User: What does the surface that this nanobody covers look like? The target is the DUF6129 domain-containing protein from Gammaproteobacteria, and the binder is a single-domain antibody of 124 residues.
Target sequence: MIAQEELEQVASHVTTHGLSEQVITELKSKFPGKHFTWCMEDDIHTGKPVYQAEAFSIYVVNSKEHCSVLTNDLDSASGYVLAETVVD
Starting binder sequence: QVQLVESGGGLVQAGGSLRLSCAASGRTSSLYVMGWFRQAPGKEREFVAAILWGTGTTYYADSVKGRFTISRDNAKNTVYLQMNSLKPEDTAVYYCAATEILTDTYTVENFDYWGQGTQVTVSS

The two are predicted to dock like this:
């Protein structure tokens, strides 16, 4: 379960600090019950983000049955995918 | 599936105040952002203010900062726009808007649901 307040805090943190291994480590420390994955946007072929910005998007996943499946339902979500956008 | 109904518009003298309300109904649990846009005669619809439903964080267009305040009542699924120190250039139809995706870009294209608008007229 992801609260809307938590999603907003994650989005704000990444907006302020950017994406990097250090930021992923900080997010894992701040939200220890959640999984965080960092990837490029073009690695995601299906699904709709829950947060969209110019530099990155956020998707959420449900990992209930040992499978991570993209969802838009925050109540069933257990982790984040932080997808970096490539801009020329 | 989400309906937005504005109220509270009217005629007010310059320097006066007005409070707009926007009630959301239907499947409101999917909304992340609610806000206000306005459209003056002959102009494009422009962003005024937004509030994030989770943290209550607020954002304002530069033209209204310090004069307008957006707020919410979570129990009623309602947002308010308190407009103080009104100027004739604030005259517009004010639209309530909401979106099902969290965004930091408050453009017309990023909002999924719209009210029918309420007229605000500020006389000099």
């Amino acid at each position: 379960m992801i609260a809307q307040e938590e999603l907003e805090q994650v989005a704000s943190h990444v907006t302020t600090h950017g994406l990097s291994e250090q930021v992923i480590t900080e997010l894992k420390s701040k939200f220890p019950g959640k999984h965080f994955t960092w990837c490029m946007e073009d690695d995601i072929h299906t699904g709709k983000p829950v947060y969209q910005a110019e530099a990155f998007s956020i998707y959420v996943v449900n990992s209930k049955e040992h499978c991570s499946v993209l969802t838009n339902d925050l109540d069933s979500a257990s982790g984040y995918v932080l997808a970096e956008t490539v801009v020329d | 599936q989400v309906q937005l109904v504005e109220s509270g518009g009217g005629l007010v003298q310059a320097g006066g105040s007005l409070r707009l309300s926007c009630a959301a109904s239907g499947r409101t649990s999917s909304l992340y952002v609610m806000g206000w846009f306005r459209q003056a005669p002959g102009k494009e619809r422009e962003f005024v203010a937004a509030i994030l439903w989770g943290t209550g964080t607020t954002y304002y267009a530069d033209s209204v900062k310090g004069r307008f305040t957006i707020s919410r009542d979570n129990a009623k699924n309602t947002v308010y726009l308190q407009m103080n120190s009104l100027k004739p250039e604030d005259t517009a139809v004010y639209y309530c808007a909401a979106t099902e995706i969290l965004t930091d870009t408050y453009t017309v294209e990023n909002f999924d649901y719209w009210g029918q608008g309420t007229q605000v007229t500020v006389s000099s």

Advisor: It is a mixed surface, where a helix meets the edge of a strand. The target's helix offers Gln4, Glu5, Leu7, Glu8 and Gln9, with Leu74 from another helix close by. The strand offers Val50, Tyr51 and Gln52, flanked by loop residues Lys48, Pro49, Ala53 and Glu54. So there is a nonpolar patch (Leu7, Val50, Leu74), an acidic stretch (Glu5, Glu8) and one basic residue, Lys48.

In the starting binder, CDR1 places Tyr32 over Gln4, Leu7, Val50 and Leu74. CDR2 lies along the helix, with Leu52, Gly54 and Thr55 all meeting Glu8. CDR3 runs beside the strand, where the backbone of Leu102 pairs with Val50 and Gln52. Numbering is sequential along each chain.

Both the structures and the outcomes here are computed, not measured, so an experiment could rank these variants differently.

User: Could you kindly advise me whether Thr55→Leu/Thr103→Tyr weakens or strengthens the predicted grip of this binder on the target?

Advisor: It strengthens it, by a large predicted margin, and both edits carry forward into the parent sequence. Thr55, in CDR2, packs against the target's Glu5 and Glu8 and hydrogen-bonds to Glu8 through both backbone and side chain. Leu55 keeps the packing and the backbone bond but gives up the side-chain one. In CDR3, Thr103 has a side-chain hydrogen bond to the backbone of Gln52, while Tyr103 packs on Gln52 instead. Nearby, binder Asp104 now pairs with Gln52 through its backbone and touches Ala53. The larger side chains probably bury more surface, though the two edits can't be credited separately.

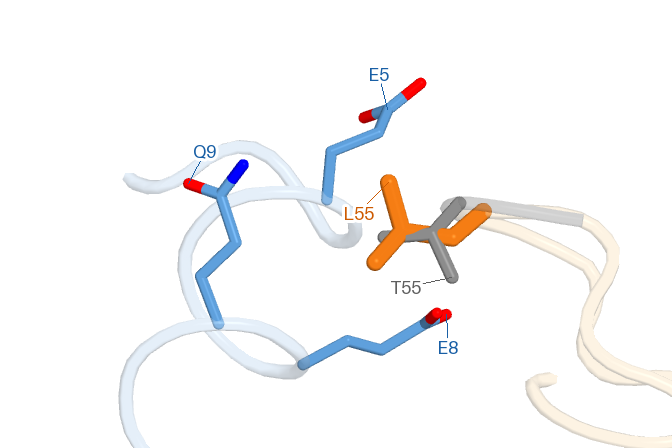
Close-up of Thr55→Leu, with the old side chain in gray, the new one in orange and the target's Glu5, Glu8 and Gln9 in blue. These views use one predicted model apiece and draw its polar contacts as dashes; the description keeps to bonds found in a majority of the models.

User: Say whether Leu55→Ile/Leu102→Phe/Tyr103→Met raises predicted binding.

Advisor: It doesn't; it lowers it greatly in the prediction, and the parent sequence stays as it was. In the parent, Leu55 rests on the target's Glu5 and Glu8, Leu102 sits on Leu7 and Tyr51 while its backbone pairs with Val50 and Gln52, and Tyr103 covers Gln52. The model can't place this variant reliably, so no replacement contacts can be read. Phe is bulkier than Leu and may not fit at position 102, but with three edits made together that remains a guess.

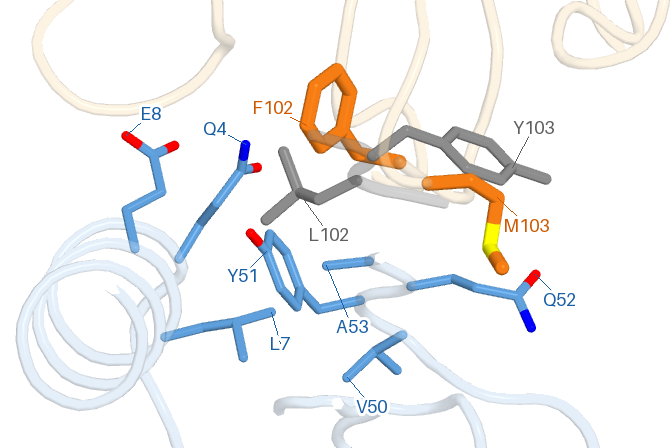
Leu102→Phe and Tyr103→Met, with the variant laid onto the earlier design's pose, near target residues Leu7, Val50, Tyr51 and Gln52.

User: I need a binder predicted to be at least as good as the parent sequence. Does the Tyr32→Leu/Gly54→Ala/Tyr103→Thr variant clear that bar?

Advisor: No, it falls far short in the prediction, and none of the edits is kept. Tyr32, in CDR1, packs on the target's Gln4, Val50 and Leu74, and its backbone bonds to Gln4. Gly54 gives a backbone hydrogen bond to Glu8, and Tyr103 lies on Gln52. The variant has no dependable modelled position, so what becomes of these contacts is unknown. Two aromatic rings disappear at once, which may be part of the loss, but the edits can't be separated.

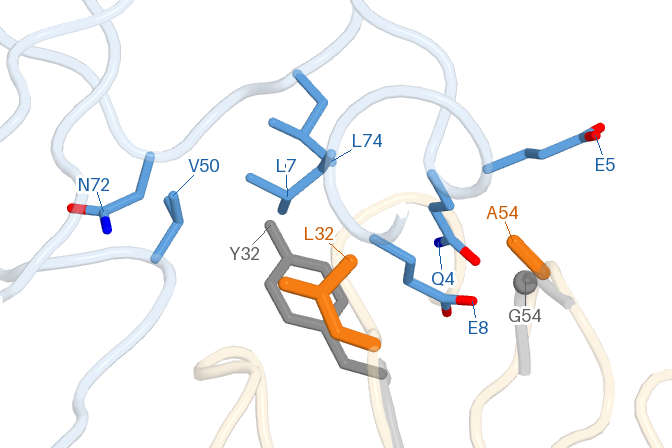
Close-up of Tyr32→Leu and Gly54→Ala, near target residues Gln4, Glu8, Val50 and Leu74.

User: Describe the change in predicted affinity resulting from Tyr32→Asn/Gly54→Ser.

Advisor: Predicted affinity falls, and by a lot, so the parent sequence is unchanged. The same two sites are involved: Tyr32 over the target's Gln4, Val50 and Leu74, and Gly54 with its backbone bond to Glu8. Again the model settles on no trustworthy arrangement. Asn is small and polar, so it probably makes a poor substitute for an aromatic ring beside Val50 and Leu74. How much Ser54 adds to the drop can't be told.

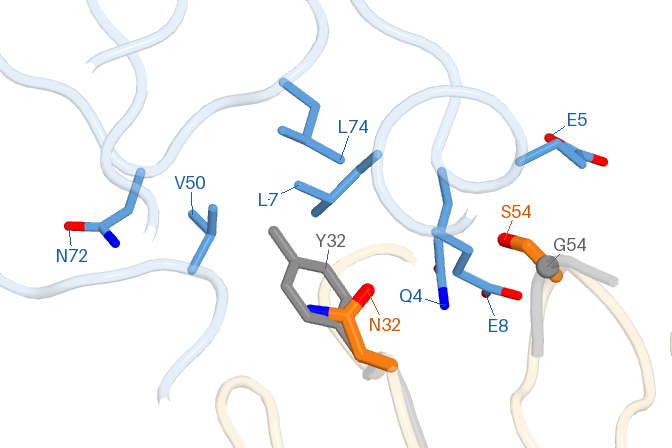
Tyr32→Asn and Gly54→Ser, with the variant laid onto the earlier design's pose, near target residues Gln4, Glu8, Val50 and Leu74.

User: hey, Tyr32→Glu/Leu52→Phe/Ile101→Leu: good idea or bad idea for predicted binding?

Advisor: Bad idea; predicted binding drops sharply, and the parent sequence stands. Besides Tyr32, this variant alters Leu52 in CDR2, which packs on the target's Glu8, and Ile101 in CDR3, which packs on Lys48 and Tyr51. No reliable pose emerges to show what the new side chains do. A charged Glu32 next to nonpolar Val50 and Leu74 is a plausible problem, but the other two edits may matter as well.

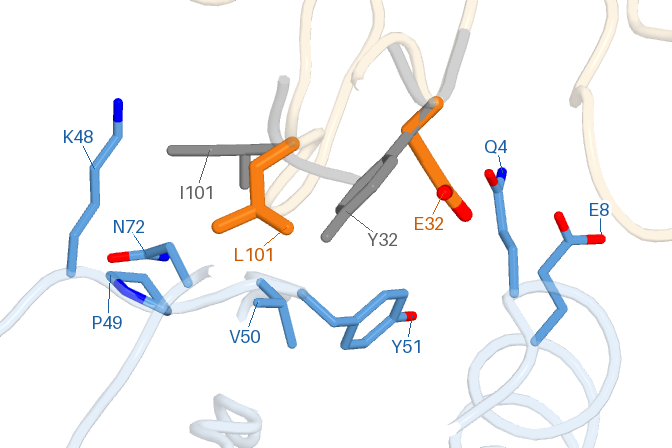
Tyr32→Glu and Ile101→Leu, with the variant laid onto the earlier design's pose, near target residues Gln4, Lys48, Val50 and Tyr51.

User: Could you kindly advise me whether Tyr103→Asp weakens or strengthens the predicted grip?

Advisor: It weakens it severely in the prediction, so Tyr103 stays in the parent sequence. This edit stands alone, so the drop belongs to position 103. Tyr103 packs across the target's Gln52, and the model finds no secure placement once it becomes Asp. The likely reason is that a short, charged side chain can't supply the broad aromatic surface that Tyr lays on Gln52.

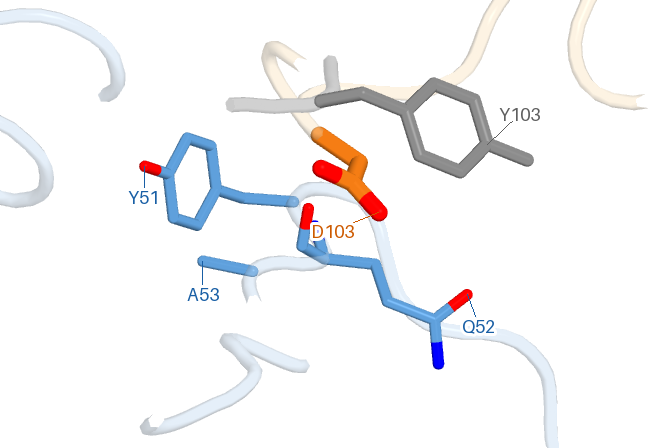
Tyr103→Asp, with the variant laid onto the earlier design's pose, near target residues Tyr51, Gln52 and Ala53.

User: Say whether Gly54→Val raises predicted binding.

Advisor: It doesn't; it lowers it greatly in the prediction, and Gly54 is retained. This too is a single edit, so the loss can be pinned to position 54. Glycine has no side chain, and here its backbone hydrogen-bonds to the target's Glu8. With Val the pose becomes uncertain. The added bulk probably interferes with that close backbone contact.

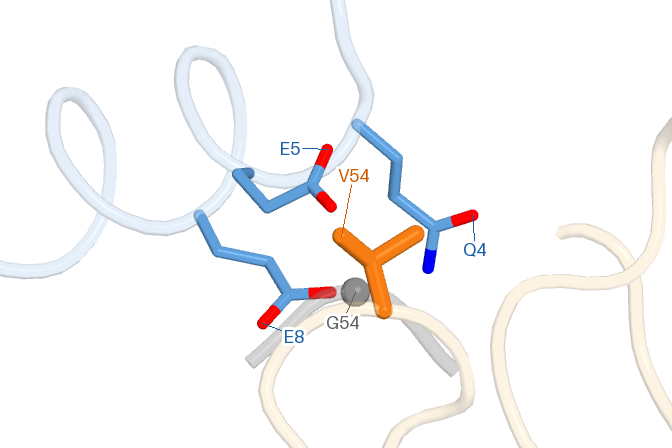
Gly54→Val, with the variant laid onto the earlier design's pose, near target residues Gln4, Glu5 and Glu8.

User: I need a binder predicted to be at least as good as the parent sequence. Does the Leu55→Thr/Glu100→Asp/Ile101→Pro variant clear that bar?

Advisor: No, the prediction puts it far below, and the parent sequence remains. Leu55 packs on the target's Glu5 and Glu8 and bonds to Glu8 through its backbone. In CDR3, Glu100 makes only marginal contact with Lys48, while Ile101 packs on Lys48 and Tyr51. The variant's own contacts can't be read with any confidence. Thr55 was already present in the starting binder, so the rigid proline in CDR3 is a reasonable suspect, though not an isolated one.

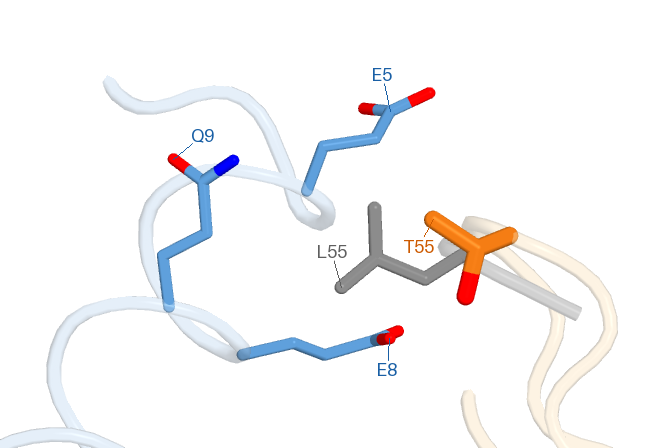
Leu55→Thr, with the variant laid onto the earlier design's pose, near target residues Glu5, Glu8 and Gln9.

User: Describe the change in predicted affinity resulting from Leu52→Arg.

Advisor: Predicted affinity holds steady, and the parent sequence keeps Leu52. Leu52 packs on the target's Glu8, and Arg52 does the same. Arg is long enough to lie against Glu8 and carries the opposite charge, which may make up for the lost nonpolar character. No salt bridge appears in the model, however.

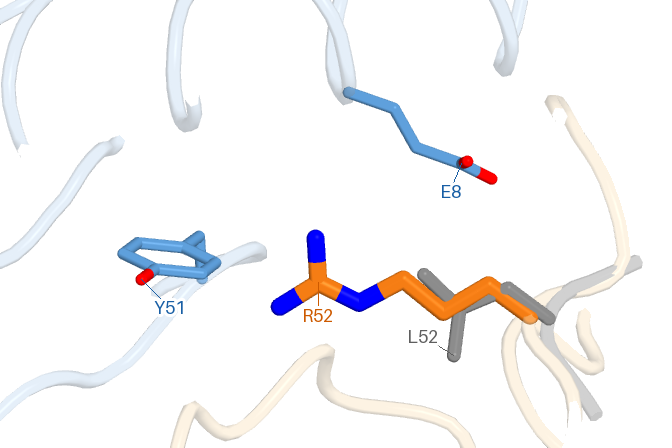
Close-up of Leu52→Arg, near target residues Glu8 and Tyr51.

User: hey, Ile101→Thr: good idea or bad idea for predicted binding?

Advisor: Neither, really. Predicted binding holds about level, and Ile101 remains in the parent sequence. Ile101 packs on the target's Lys48 and Tyr51. Thr101 packs on Val50 and Tyr51 instead, and its side chain hydrogen-bonds to the backbone of Pro49. Elsewhere, binder Asp112 gains a salt bridge with Lys48 and Tyr32 gains a side-chain bond to the backbone of Asn72, but Tyr32 no longer packs on Val50. The new polar contacts seem to offset the nonpolar contact given up.

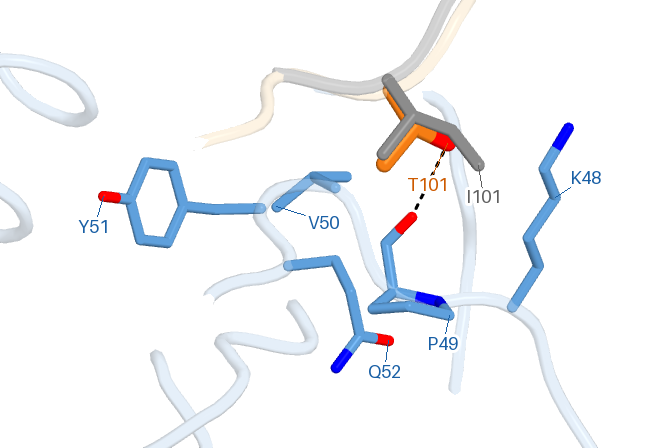
Close-up of Ile101→Thr, near target residues Lys48, Pro49, Val50 and Tyr51.

User: Could you kindly advise me whether Ile101→Val weakens or strengthens the predicted grip?

Advisor: It strengthens it: a plain predicted gain, and Val101 joins the parent sequence. Where Ile101 touches the target's Lys48 and Tyr51, Val101 packs on Val50 and Tyr51. Val is a little smaller but just as nonpolar, so it may settle more easily beside the strand. Such a modest shift in contacts doesn't fully explain the improvement.

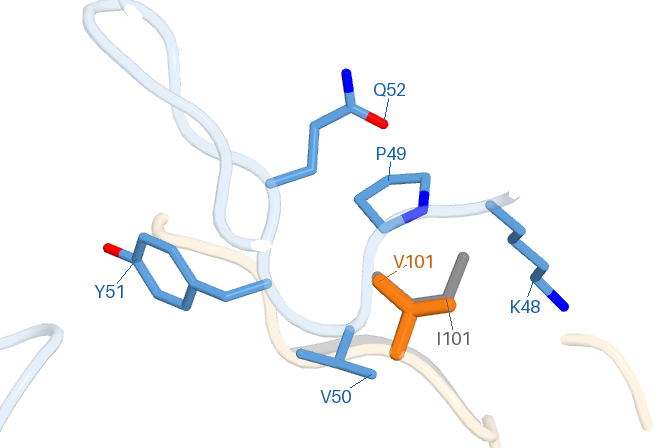
Close-up of Ile101→Val, near target residues Lys48, Val50 and Tyr51.

User: Say whether Trp53→His/Gly54→Thr/Asp104→Ile raises predicted binding.

Advisor: It doesn't; predicted binding falls a long way, and the parent sequence is kept. Trp53 makes only glancing contact with the target's Gln4 and Glu8, whereas Gly54 has its backbone bond to Glu8. Asp104 does more: its backbone pairs with Gln52, it packs on Ala53, and its side chain hydrogen-bonds to the backbone of Glu54. The variant's pose is too uncertain to interpret. Ile has no polar side-chain group to replace that last bond, but the three edits share the result.

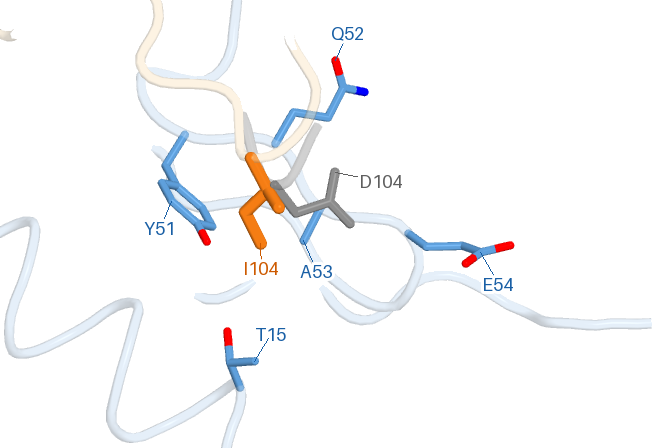
Close-up of Asp104→Ile, near target residues Gln52, Ala53 and Glu54.

User: I need a binder predicted to be at least as good as the parent sequence. Does the Tyr32→Phe/Asp104→Glu variant clear that bar?

Advisor: Yes, it matches it in the prediction, with no clear gain, so neither edit is carried forward. Phe32 keeps the backbone bond to the target's Gln4 and the packing on Gln4, Val50 and Leu74. It loses only the bond from Tyr's side chain to the backbone of Asn72. Glu104 reproduces every contact of Asp104. The shared aromatic ring and the shared acidic group probably account for the level result.

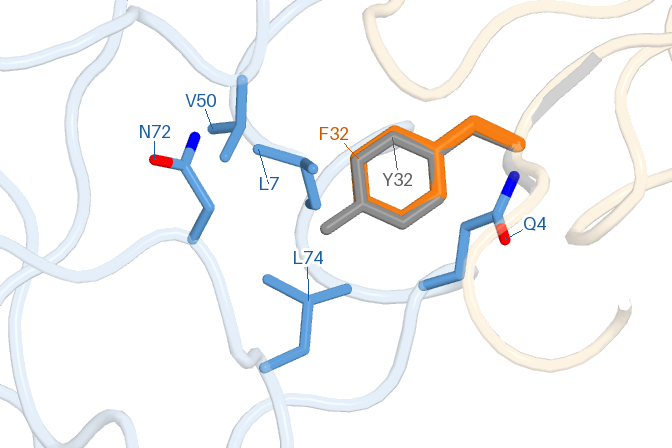
Close-up of Tyr32→Phe, near target residues Gln4, Val50, Asn72 and Leu74.

User: Describe the change in predicted affinity resulting from Leu55→Asn.

Advisor: Predicted affinity falls steeply, and Leu55 stays. Nothing else is altered, so the loss comes from position 55. Leu55 packs on the target's Glu5 and Glu8 while its backbone bonds to Glu8, and with Asn the model loses any firm placement. Asn offers little nonpolar surface for packing, which is a likely cause. The starting Thr, though partly polar, has a methyl group and does pack there.

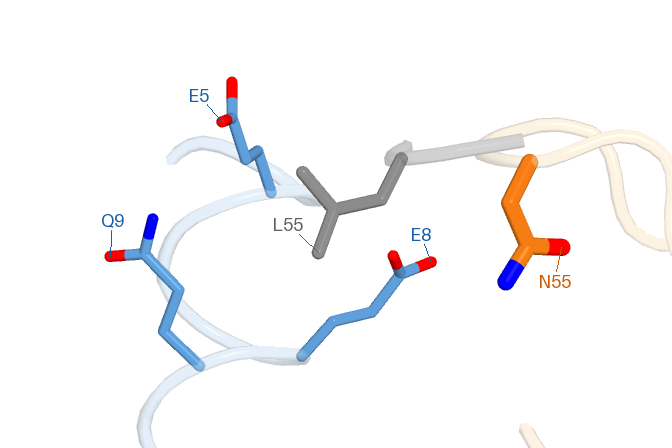
Close-up of Leu55→Asn, near target residues Glu5, Glu8 and Gln9.

User: hey, Tyr32→Phe/Trp53→Phe/Glu100→Asp: good idea or bad idea for predicted binding?

Advisor: Good idea; predicted affinity rises plainly, and all three edits enter the parent sequence. Phe32 holds its packing on the target's Gln4, Val50 and Leu74 and its backbone bond to Gln4, without Tyr's bond to Asn72. Phe53 touches Gln4 and Glu8 as lightly as Trp53 does. The clearest change is at position 100, where Glu only grazes Lys48 but Asp forms a salt bridge with it. That pairing of opposite charges may well help, but no variant tests it alone.

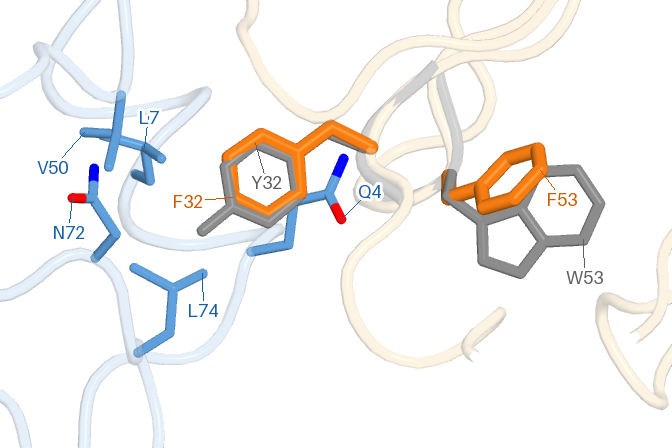
Close-up of Tyr32→Phe and Trp53→Phe, near target residues Gln4, Leu7, Val50, Asn72 and Leu74.

User: Could you kindly advise me whether Leu52→Asp/Leu55→Ser weakens or strengthens the predicted grip?

Advisor: It weakens it heavily in the prediction, and the parent sequence doesn't change. Both leucines pack on the target's Glu8, and Leu55 also covers Glu5 and adds its backbone bond. The model gives no dependable view of the replacements. Asp52 would bring a negative charge towards the negative Glu8, probably an unfavourable pairing, while Ser55 is small and leaves little to pack. Their shares can't be divided.

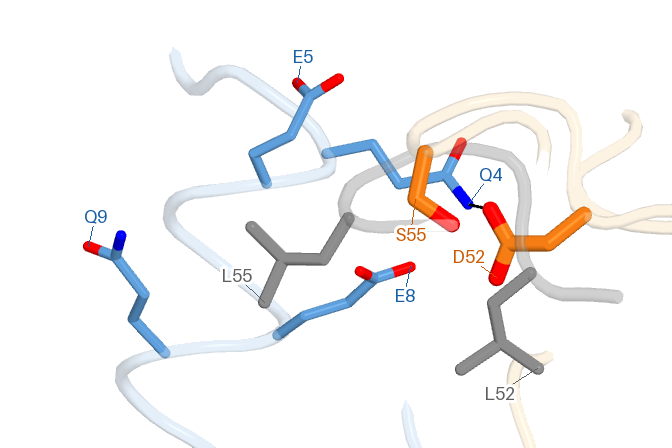
Close-up of Leu55→Ser and Leu52→Asp, near target residues Gln4, Glu5, Glu8 and Gln9.

User: Say whether Leu55→Thr/Asp104→Glu raises predicted binding.

Advisor: It doesn't; predicted binding is flat, and the parent sequence keeps Leu55 and Asp104. Thr55 still packs on the target's Glu5 and Glu8, keeps the backbone bond to Glu8 and adds a side-chain bond to it. Glu104 retains the pairing with Gln52, the contact with Ala53 and the side-chain bond to the backbone of Glu54. Thr's extra hydrogen bond may compensate for its smaller nonpolar surface.

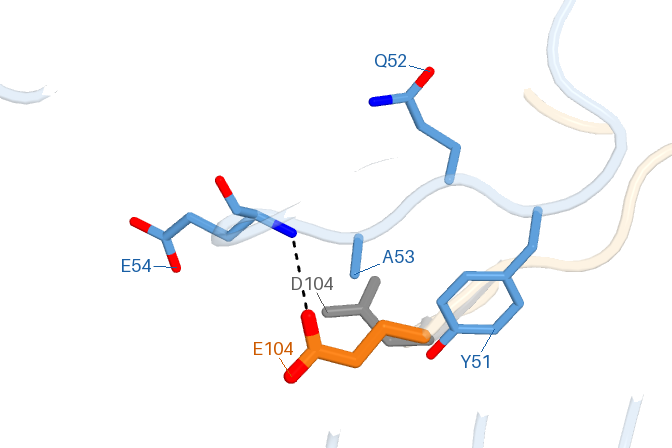
Close-up of Asp104→Glu, near target residues Tyr51, Gln52, Ala53 and Glu54.

User: I need a binder predicted to be at least as good as the parent sequence. Does the Leu52→Ile/Asp100→His/Asp104→Ala variant clear that bar?

Advisor: No, it falls far short in the prediction, and the parent sequence holds. Leu52 packs on the target's Glu8, Asp100 has its salt bridge with Lys48, and Asp104 bonds to the backbone of Glu54 through its side chain. The variant can't be positioned with confidence. Two acidic side chains are removed, so losing the charge pairing and that hydrogen bond may both contribute, but the edits were made together.

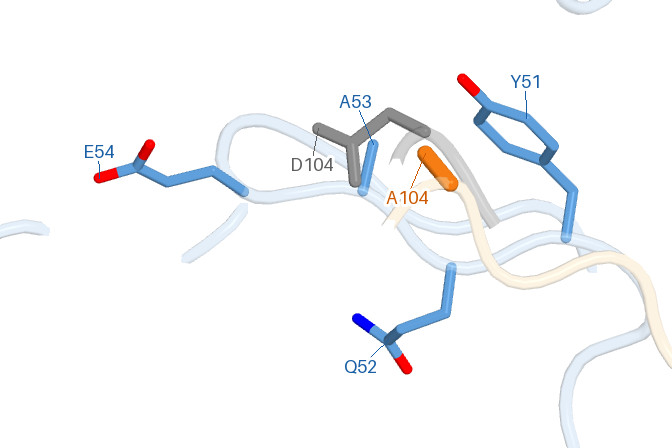
Asp104→Ala, with the variant laid onto the earlier design's pose, near target residues Gln52, Ala53 and Glu54.

User: Describe the change in predicted affinity resulting from Asp104→Glu/Asp112→Glu.

Advisor: Predicted affinity holds steady, and neither edit is adopted. Glu104 again repeats all of Asp104's contacts with the target's Gln52, Ala53 and Glu54. Asp112, late in CDR3, has no lasting contact with the target in the parent, and Glu112 only brushes Lys48. Both edits preserve the negative charge, which fits the lack of change.

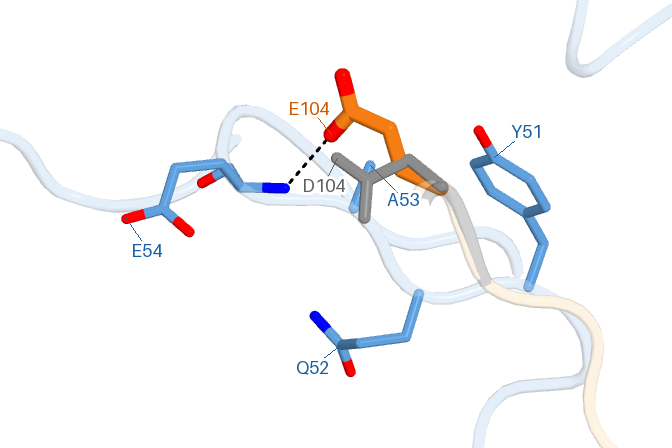
Close-up of Asp104→Glu, near target residues Gln52, Ala53 and Glu54.

User: Which sequence stands at the end, and what does this target want from a binder?

Advisor: The best design is the parent sequence from that last comparison. It differs from the starting binder by Tyr32→Phe, Trp53→Phe, Thr55→Leu, Glu100→Asp, Ile101→Val and Thr103→Tyr, and it is predicted to bind far better.
Final binder sequence: QVQLVESGGGLVQAGGSLRLSCAASGRTSSLFVMGWFRQAPGKEREFVAAILFGLGTTYYADSVKGRFTISRDNAKNTVYLQMNSLKPEDTAVYYCAATDVLYDTYTVENFDYWGQGTQVTVSS

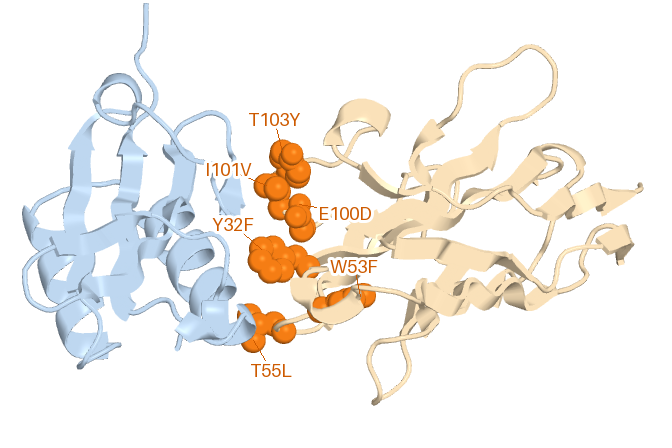
The whole final complex, with the target in pale blue, the binder in pale orange and the side chains that differ from the start as orange spheres.

The predictions favor an aromatic residue at binder position 32, over the target's Gln4, Val50 and Leu74. Phe and Tyr both serve, while Leu, Asn and Glu appear only in variants that drop, always alongside other edits.

Along the target's helix, position 54 should stay glycine: Val alone is costly, and Ala, Ser and Thr fare no better in combinations. Position 55 needs a side chain that can pack on Glu5 and Glu8. Leu suits it and Thr seems to hold level, but Asn alone is very damaging. Position 52 accepts Leu or Arg against Glu8, and a negative charge there looks unwise, though Asp was tried only with another edit.

Beside the strand, position 103 favors Tyr over Gln52, and Asp alone is very damaging there. Position 101 favors compact, nonpolar Val, with Ile and Thr a step behind. Leu102 is best left in place, since its backbone pairs with Val50 and Gln52, although the one replacement tried, Phe, came with other edits. At position 104, Asp and Glu appear interchangeable, whereas Ala and Ile occur only in variants that fall. Asp100 is a promising partner for Lys48, but its own contribution remains unproven.

In short, the predictions favor aromatic or nonpolar packing at the center, acidic groups near Lys48 and the backbone of Glu54, and no added bulk at Gly54.